# Tuning an antibody against a Pseudomonas response regulator

The starting design was an antibody Fv set against a response regulator receiver protein from Pseudomonas. All structures and binding effects here came from computation, and none should be taken as a laboratory result.

Target sequence: MDNRFPLKKLVVVIEDDAAIRMLVEDMMTDFFSRCVAFPTADEGLQYLASVQGVCDLVIADYGVPGALTGADLLKEVKQRWPGVPSILTSGYASEVIEIPPHVLYLQKPWSMEALSQAVRQVSFNPL

Starting design: VH: EVQLVESGGGLVQPGGSLRLSCAASGFPFIPNPMSWVRQAPGKGLEWVSLIDVKGYTYYADSVKGRFIISRDNSKNTLYLQMNSLRAEDTAVYYCARSGAFGTLSVWGQGTTVTVSS VL: DIQLTQSPSFLSASVGDRVTITCRASQGIDFFLAWYQQKPGKAPKLLIYGADTLQSGVPSRFSGSGSGTEFKLTISSLQPEDFATYYCQQGPGSSSITFGQGTRLEIK

Numbering runs sequentially along each chain, and antibody residues are marked heavy or light. Heavy CDR-H1 and CDR-H2 cradled the target loop from Tyr62 to Thr69, with heavy Lys54 forming a salt bridge to target Asp16. Heavy Phe101 and light Phe31 and Phe32 covered a helical face around target Leu45, Ala49 and Glu76, while light Asp52 paired with target Arg80.

## Step 1: heavy I30R + T103D

Heavy I30R + T103D sharply reduced predicted binding. Heavy Ile30 had rested against target Val96 and Ile97, and heavy Thr103 had no consistent partner. The variant could not be placed reliably. Arginine may have suited that greasy patch poorly, but the mutations were not separated here.

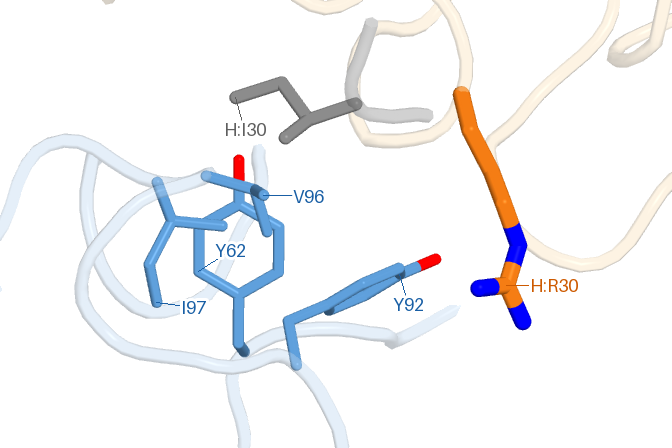
Heavy I30R near target Tyr92, Val96 and Ile97, with the old side chain gray, the new one orange and the target blue. Throughout, dashed lines are the polar contacts of just the one model drawn; some don't hold up in repeat predictions, and the text doesn't count them.

## Step 2: heavy P33Y + light G50E

Heavy P33Y + light G50E was predicted to be severely damaging, and no dependable pose emerged. Heavy Pro33 had nestled against target Ala67 and Thr69, while the backbone of light Gly50 hydrogen-bonded to target Arg80. Either larger replacement could have crowded a close fit.

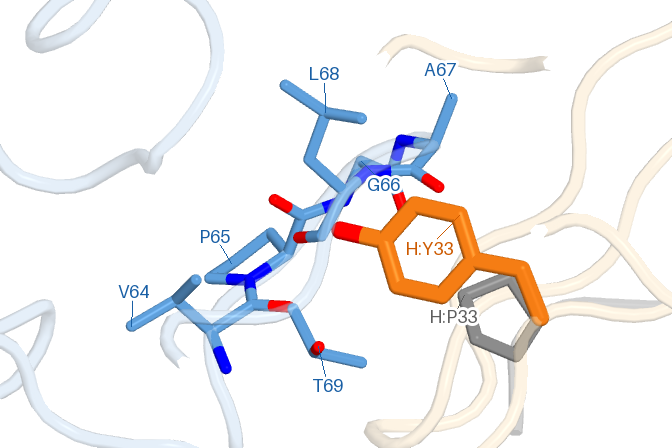
Heavy P33Y, overlaid on the earlier pose, beside target Ala67 and Thr69.

## Step 3: heavy Y56I + F101I

With heavy Y56I + F101I, predicted binding was essentially unchanged. Heavy Ile56 still met target Pro65, and heavy Ile101 kept target Glu76 but lost Leu45. Branched hydrocarbon side chains apparently stood in for both rings, though the starting design remained the current lead.

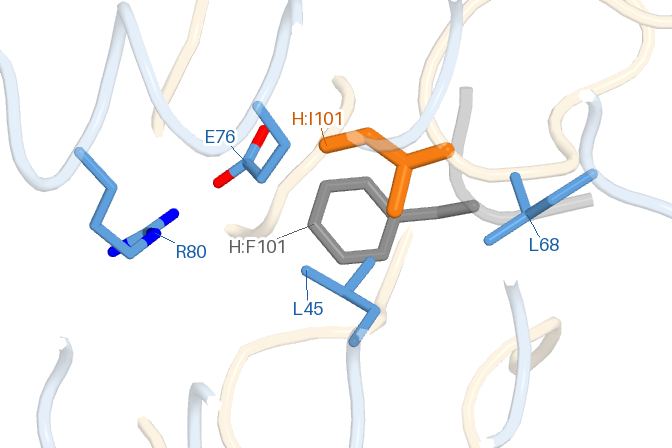
Heavy F101I with target Leu45, Leu68, Glu76 and Arg80.

## Step 4: heavy P31A + light G91Q

Heavy P31A + light G91Q improved predicted binding and became the current lead. Heavy Ala31 kept the backbone hydrogen bond to target Tyr62 and leaned on that residue instead of Tyr92. Light position 91 had no lasting contact before or after.

Heavy Phe101 gained target Lys75, but heavy Ile30 left target Val96 and Ile97, and heavy Asn32 lost its hydrogen bond to target Tyr62. Removing proline may have let CDR-H1 resettle, although this mixed exchange did not clearly explain the gain or credit either mutation.

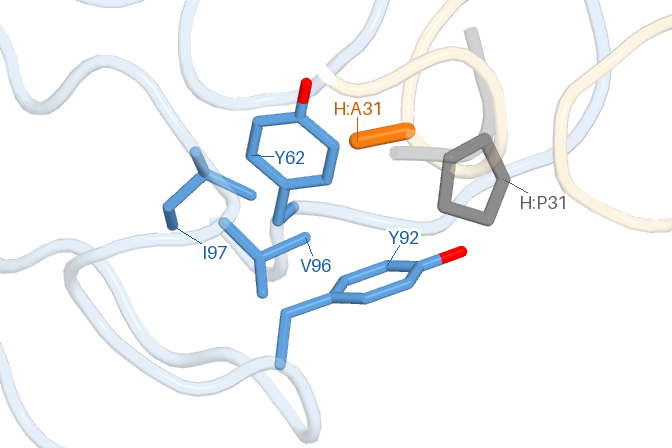
Heavy P31A with target Tyr62 and Tyr92.

## Step 5: heavy V53L

Heavy V53L was predicted to be neutral and was not kept. The longer CDR-H2 side chain touched target Tyr62 in place of Gly63. Heavy Lys54 also lost target Gly63, and heavy Phe101 traded target Lys75 for Leu45. The site seemed to accept either aliphatic residue.

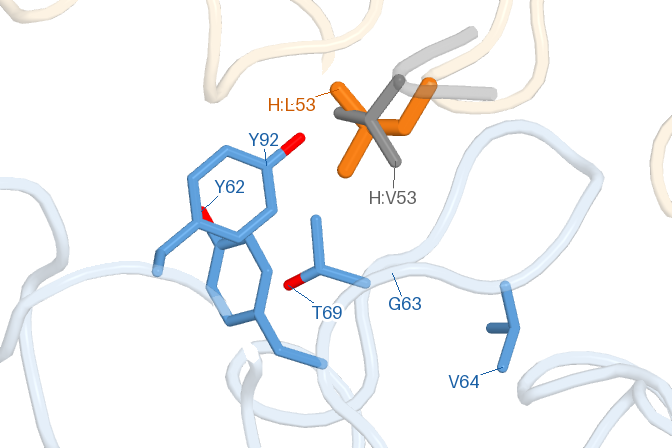
Heavy V53L beside target Tyr62 and Gly63.

## Step 6: heavy L50F + light S94D

The modelled interaction got weaker with heavy L50F + light S94D. Heavy Phe50 added target Gly66 to the existing Ala67 contact, while light position 94 lost a faint brush with target Asp42. The ring may have been too bulky, or the new aspartate unwelcome near an acidic residue.

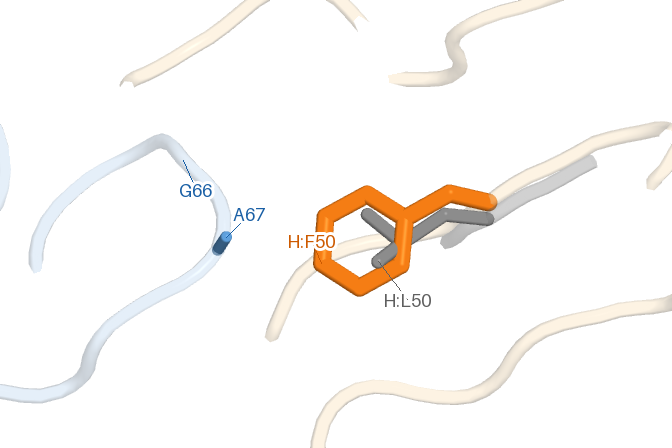
Heavy L50F against target Gly66 and Ala67.

## Step 7: heavy N32R

Heavy N32R was predicted to be beneficial and joined the current lead. Heavy Asn32 had been without a regular partner since step 4, whereas the arginine formed a salt bridge with target Asp72. Its length and positive charge probably let CDR-H1 reach this helical carboxylate, and as a lone mutation it earned the credit.

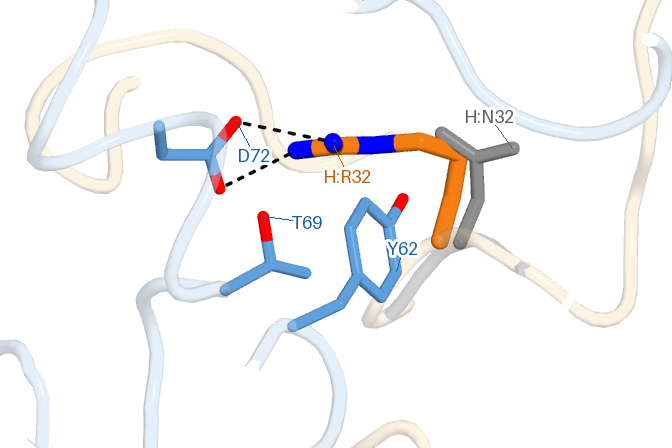
Heavy N32R with target Tyr62, Thr69 and Asp72.

## Step 8: light F31W

Light F31W left predicted binding about the same. Tryptophan kept the phenylalanine's contacts with target Ala49, Arg80 and Trp81, and added packing and a hydrogen bond with Glu76. However, neighboring light Phe32 lost target Gln46 and Ala49, perhaps cancelling the gain. The current lead retained phenylalanine.

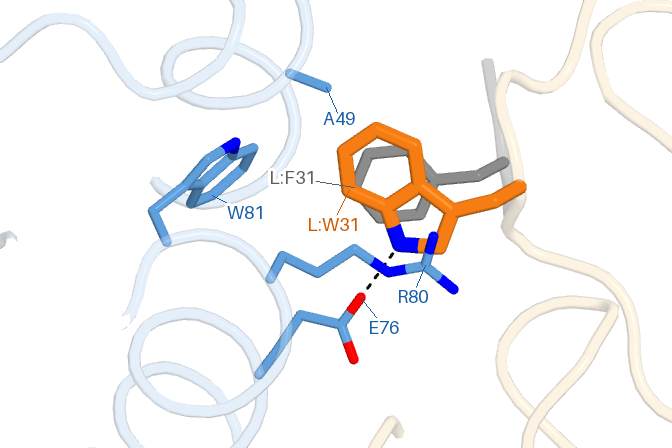
Light F31W among target Ala49, Glu76, Arg80 and Trp81.

## Step 9: heavy Y58W + light D30V

Predicted binding was reduced by heavy Y58W + light D30V. Heavy Tyr58 had hydrogen-bonded to the backbone of target Gly66; tryptophan stayed against that residue but lost the bond. Light position 30 touched target Ala49 either way. The missing hydroxyl was a plausible cause, though the valine could have contributed.

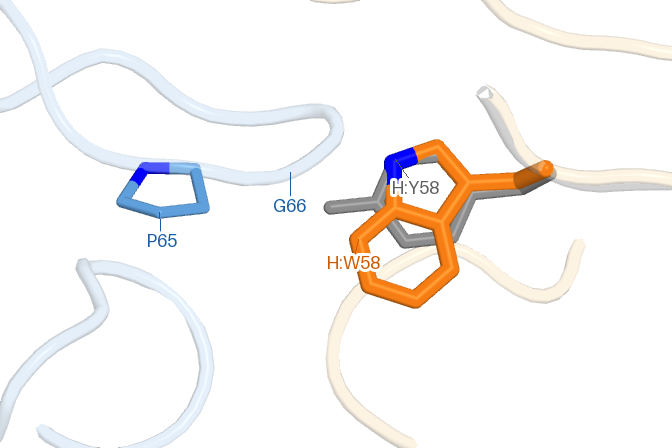
Heavy Y58W beside target Pro65 and Gly66.

## Step 10: heavy P28L + F101Y

Heavy P28L + F101Y was predicted to be deleterious. Heavy position 28 shifted from target Val96 to Tyr92. Heavy Tyr101 kept target Leu45 and Glu76 and added hydrogen bonds to Glu76 and Arg80. Those bonds may not have repaid the cost of stripping water from polar groups, or CDR-H1 may have missed its rigid proline.

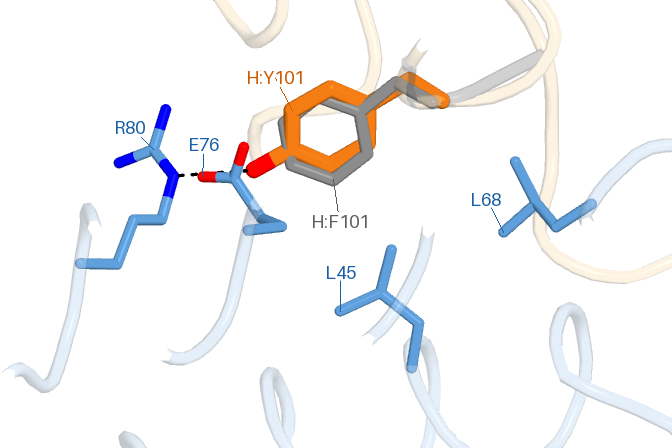
Heavy F101Y with target Leu45, Glu76 and Arg80.

## Step 11: heavy T103D

On its own, heavy T103D weakened the modelled interaction. Neither threonine nor aspartate held a persistent target contact from this CDR-H3 position, so contacts offered no explanation. An uncompensated negative charge might have been unfavorable for the loop or its surroundings.

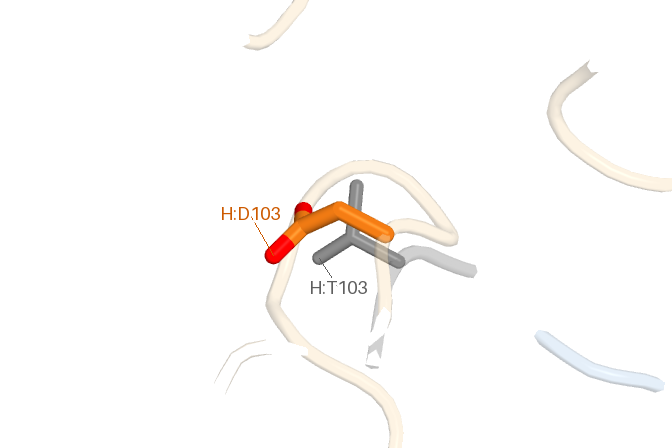
Heavy T103D, with no target residue near enough to draw.

## Step 12: heavy R32N + light F31I

Heavy R32N + light F31I greatly reduced predicted binding. Reverting heavy Arg32 removed the salt bridge to target Asp72, undoing step 7. Light Ile31 kept target Arg80 but lost Ala49 and Trp81, suggesting that it could not span the patch as either aromatic residue had. Both losses may have mattered.

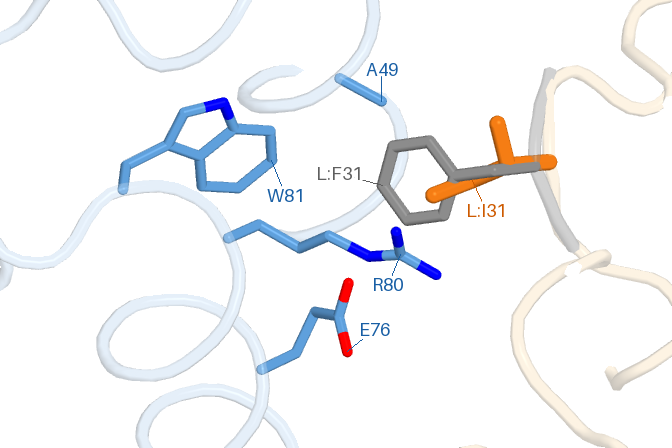
Light F31I with target Ala49, Arg80 and Trp81.

## Step 13: heavy D52N + light D52F

Heavy D52N + light D52F was predicted to be highly deleterious, leaving no trustworthy pose. Heavy Asp52 had lain along target Pro65 and Gly66, hydrogen-bonding to the Gly66 backbone. Light Asp52 had made a salt bridge with target Arg80, which phenylalanine could not reproduce. Which carboxylate mattered more remained unresolved.

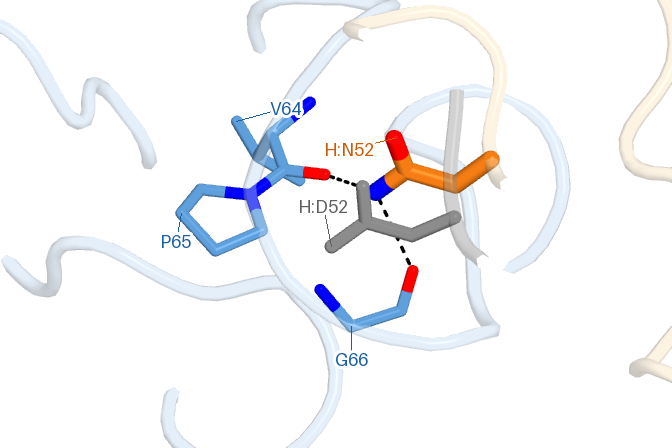
Heavy D52N beside target Val64, Pro65 and Gly66.

## Step 14: heavy R32N + P33H

The modelled interaction became much weaker with heavy R32N + P33H, and the pose was uncertain. The pair removed both the arginine that bridged to target Asp72 and the proline that touched target Thr69. As in step 2, a larger ring at heavy position 33 may have fitted badly, but neither step tested that alone.

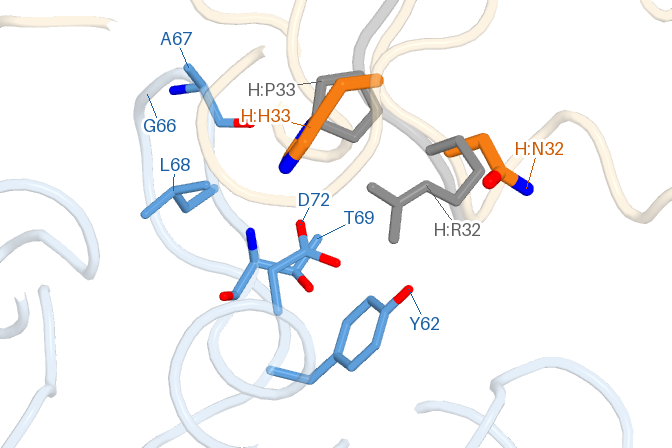
Heavy R32N + P33H, overlaid on the earlier pose, near target Ala67, Thr69 and Asp72.

## Step 15: heavy T103D + L104K

Heavy T103D + L104K was predicted to be advantageous and became the current lead. Neither original residue had a stable target contact, and nor did heavy Lys104. Heavy Asp103 sat near target Asp72 and Glu98, an ordinarily repulsive arrangement. Heavy Phe101 and light Pro92 gained target Leu68, while light Phe32 lost target Ala49.

Since heavy T103D alone had reduced predicted binding from the same lead, adding the lysine made the difference. It may have offset the charge or reshaped CDR-H3, but it was never tried without the aspartate.

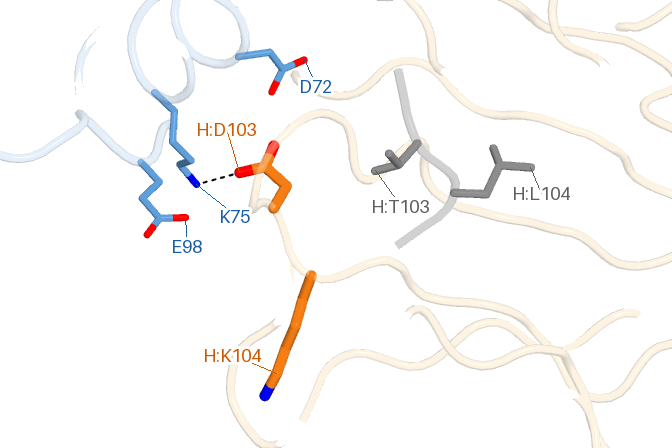
Heavy T103D + L104K, with the old binder overlaid on the new pose, near target Asp72, Lys75 and Glu98.

## The final design

The step 15 design was the best overall, with a confidently modelled interface and predicted binding far stronger than at the start. It carried heavy P31A + N32R + T103D + L104K and light G91Q.

Final design: VH: EVQLVESGGGLVQPGGSLRLSCAASGFPFIARPMSWVRQAPGKGLEWVSLIDVKGYTYYADSVKGRFIISRDNSKNTLYLQMNSLRAEDTAVYYCARSGAFGDKSVWGQGTTVTVSS VL: DIQLTQSPSFLSASVGDRVTITCRASQGIDFFLAWYQQKPGKAPKLLIYGADTLQSGVPSRFSGSGSGTEFKLTISSLQPEDFATYYCQQQPGSSSITFGQGTRLEIK

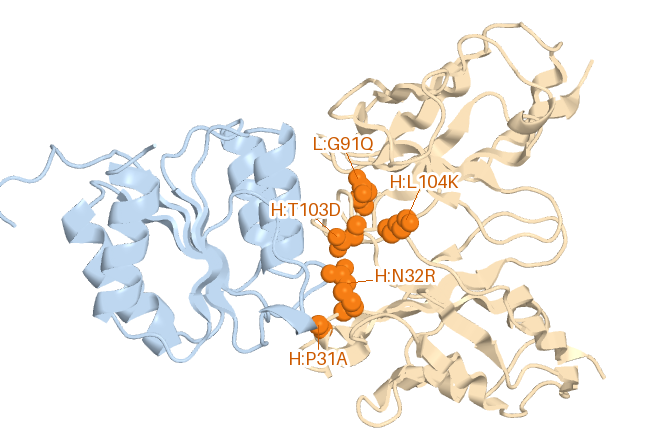
The final complex, with the target pale blue, the antibody pale orange and side chains differing from the start as orange spheres.

## What this target wants

The predictions most clearly favored a long, positive side chain at heavy position 32, facing target Asp72. The best model also retained salt bridges from heavy Lys54 to target Asp16 and from light Asp52 to target Arg80.

Along the target's Tyr62 to Thr69 loop, they favored compact heavy Ala31, Pro33 and Leu50, with heavy Asp52 and Tyr58 hydrogen-bonding to the target Gly66 backbone. On the helical face, they favored an aromatic at light position 31 and a nonpolar residue at heavy position 101. Much of this evidence came from paired mutations, so individual preferences remained tentative.

The models argued against variants that enlarged heavy Pro33 or light Gly50, removed the position 52 aspartates, or introduced heavy Asp103 without heavy Lys104. Extra hydrogen bonds were no guarantee of stronger predicted binding.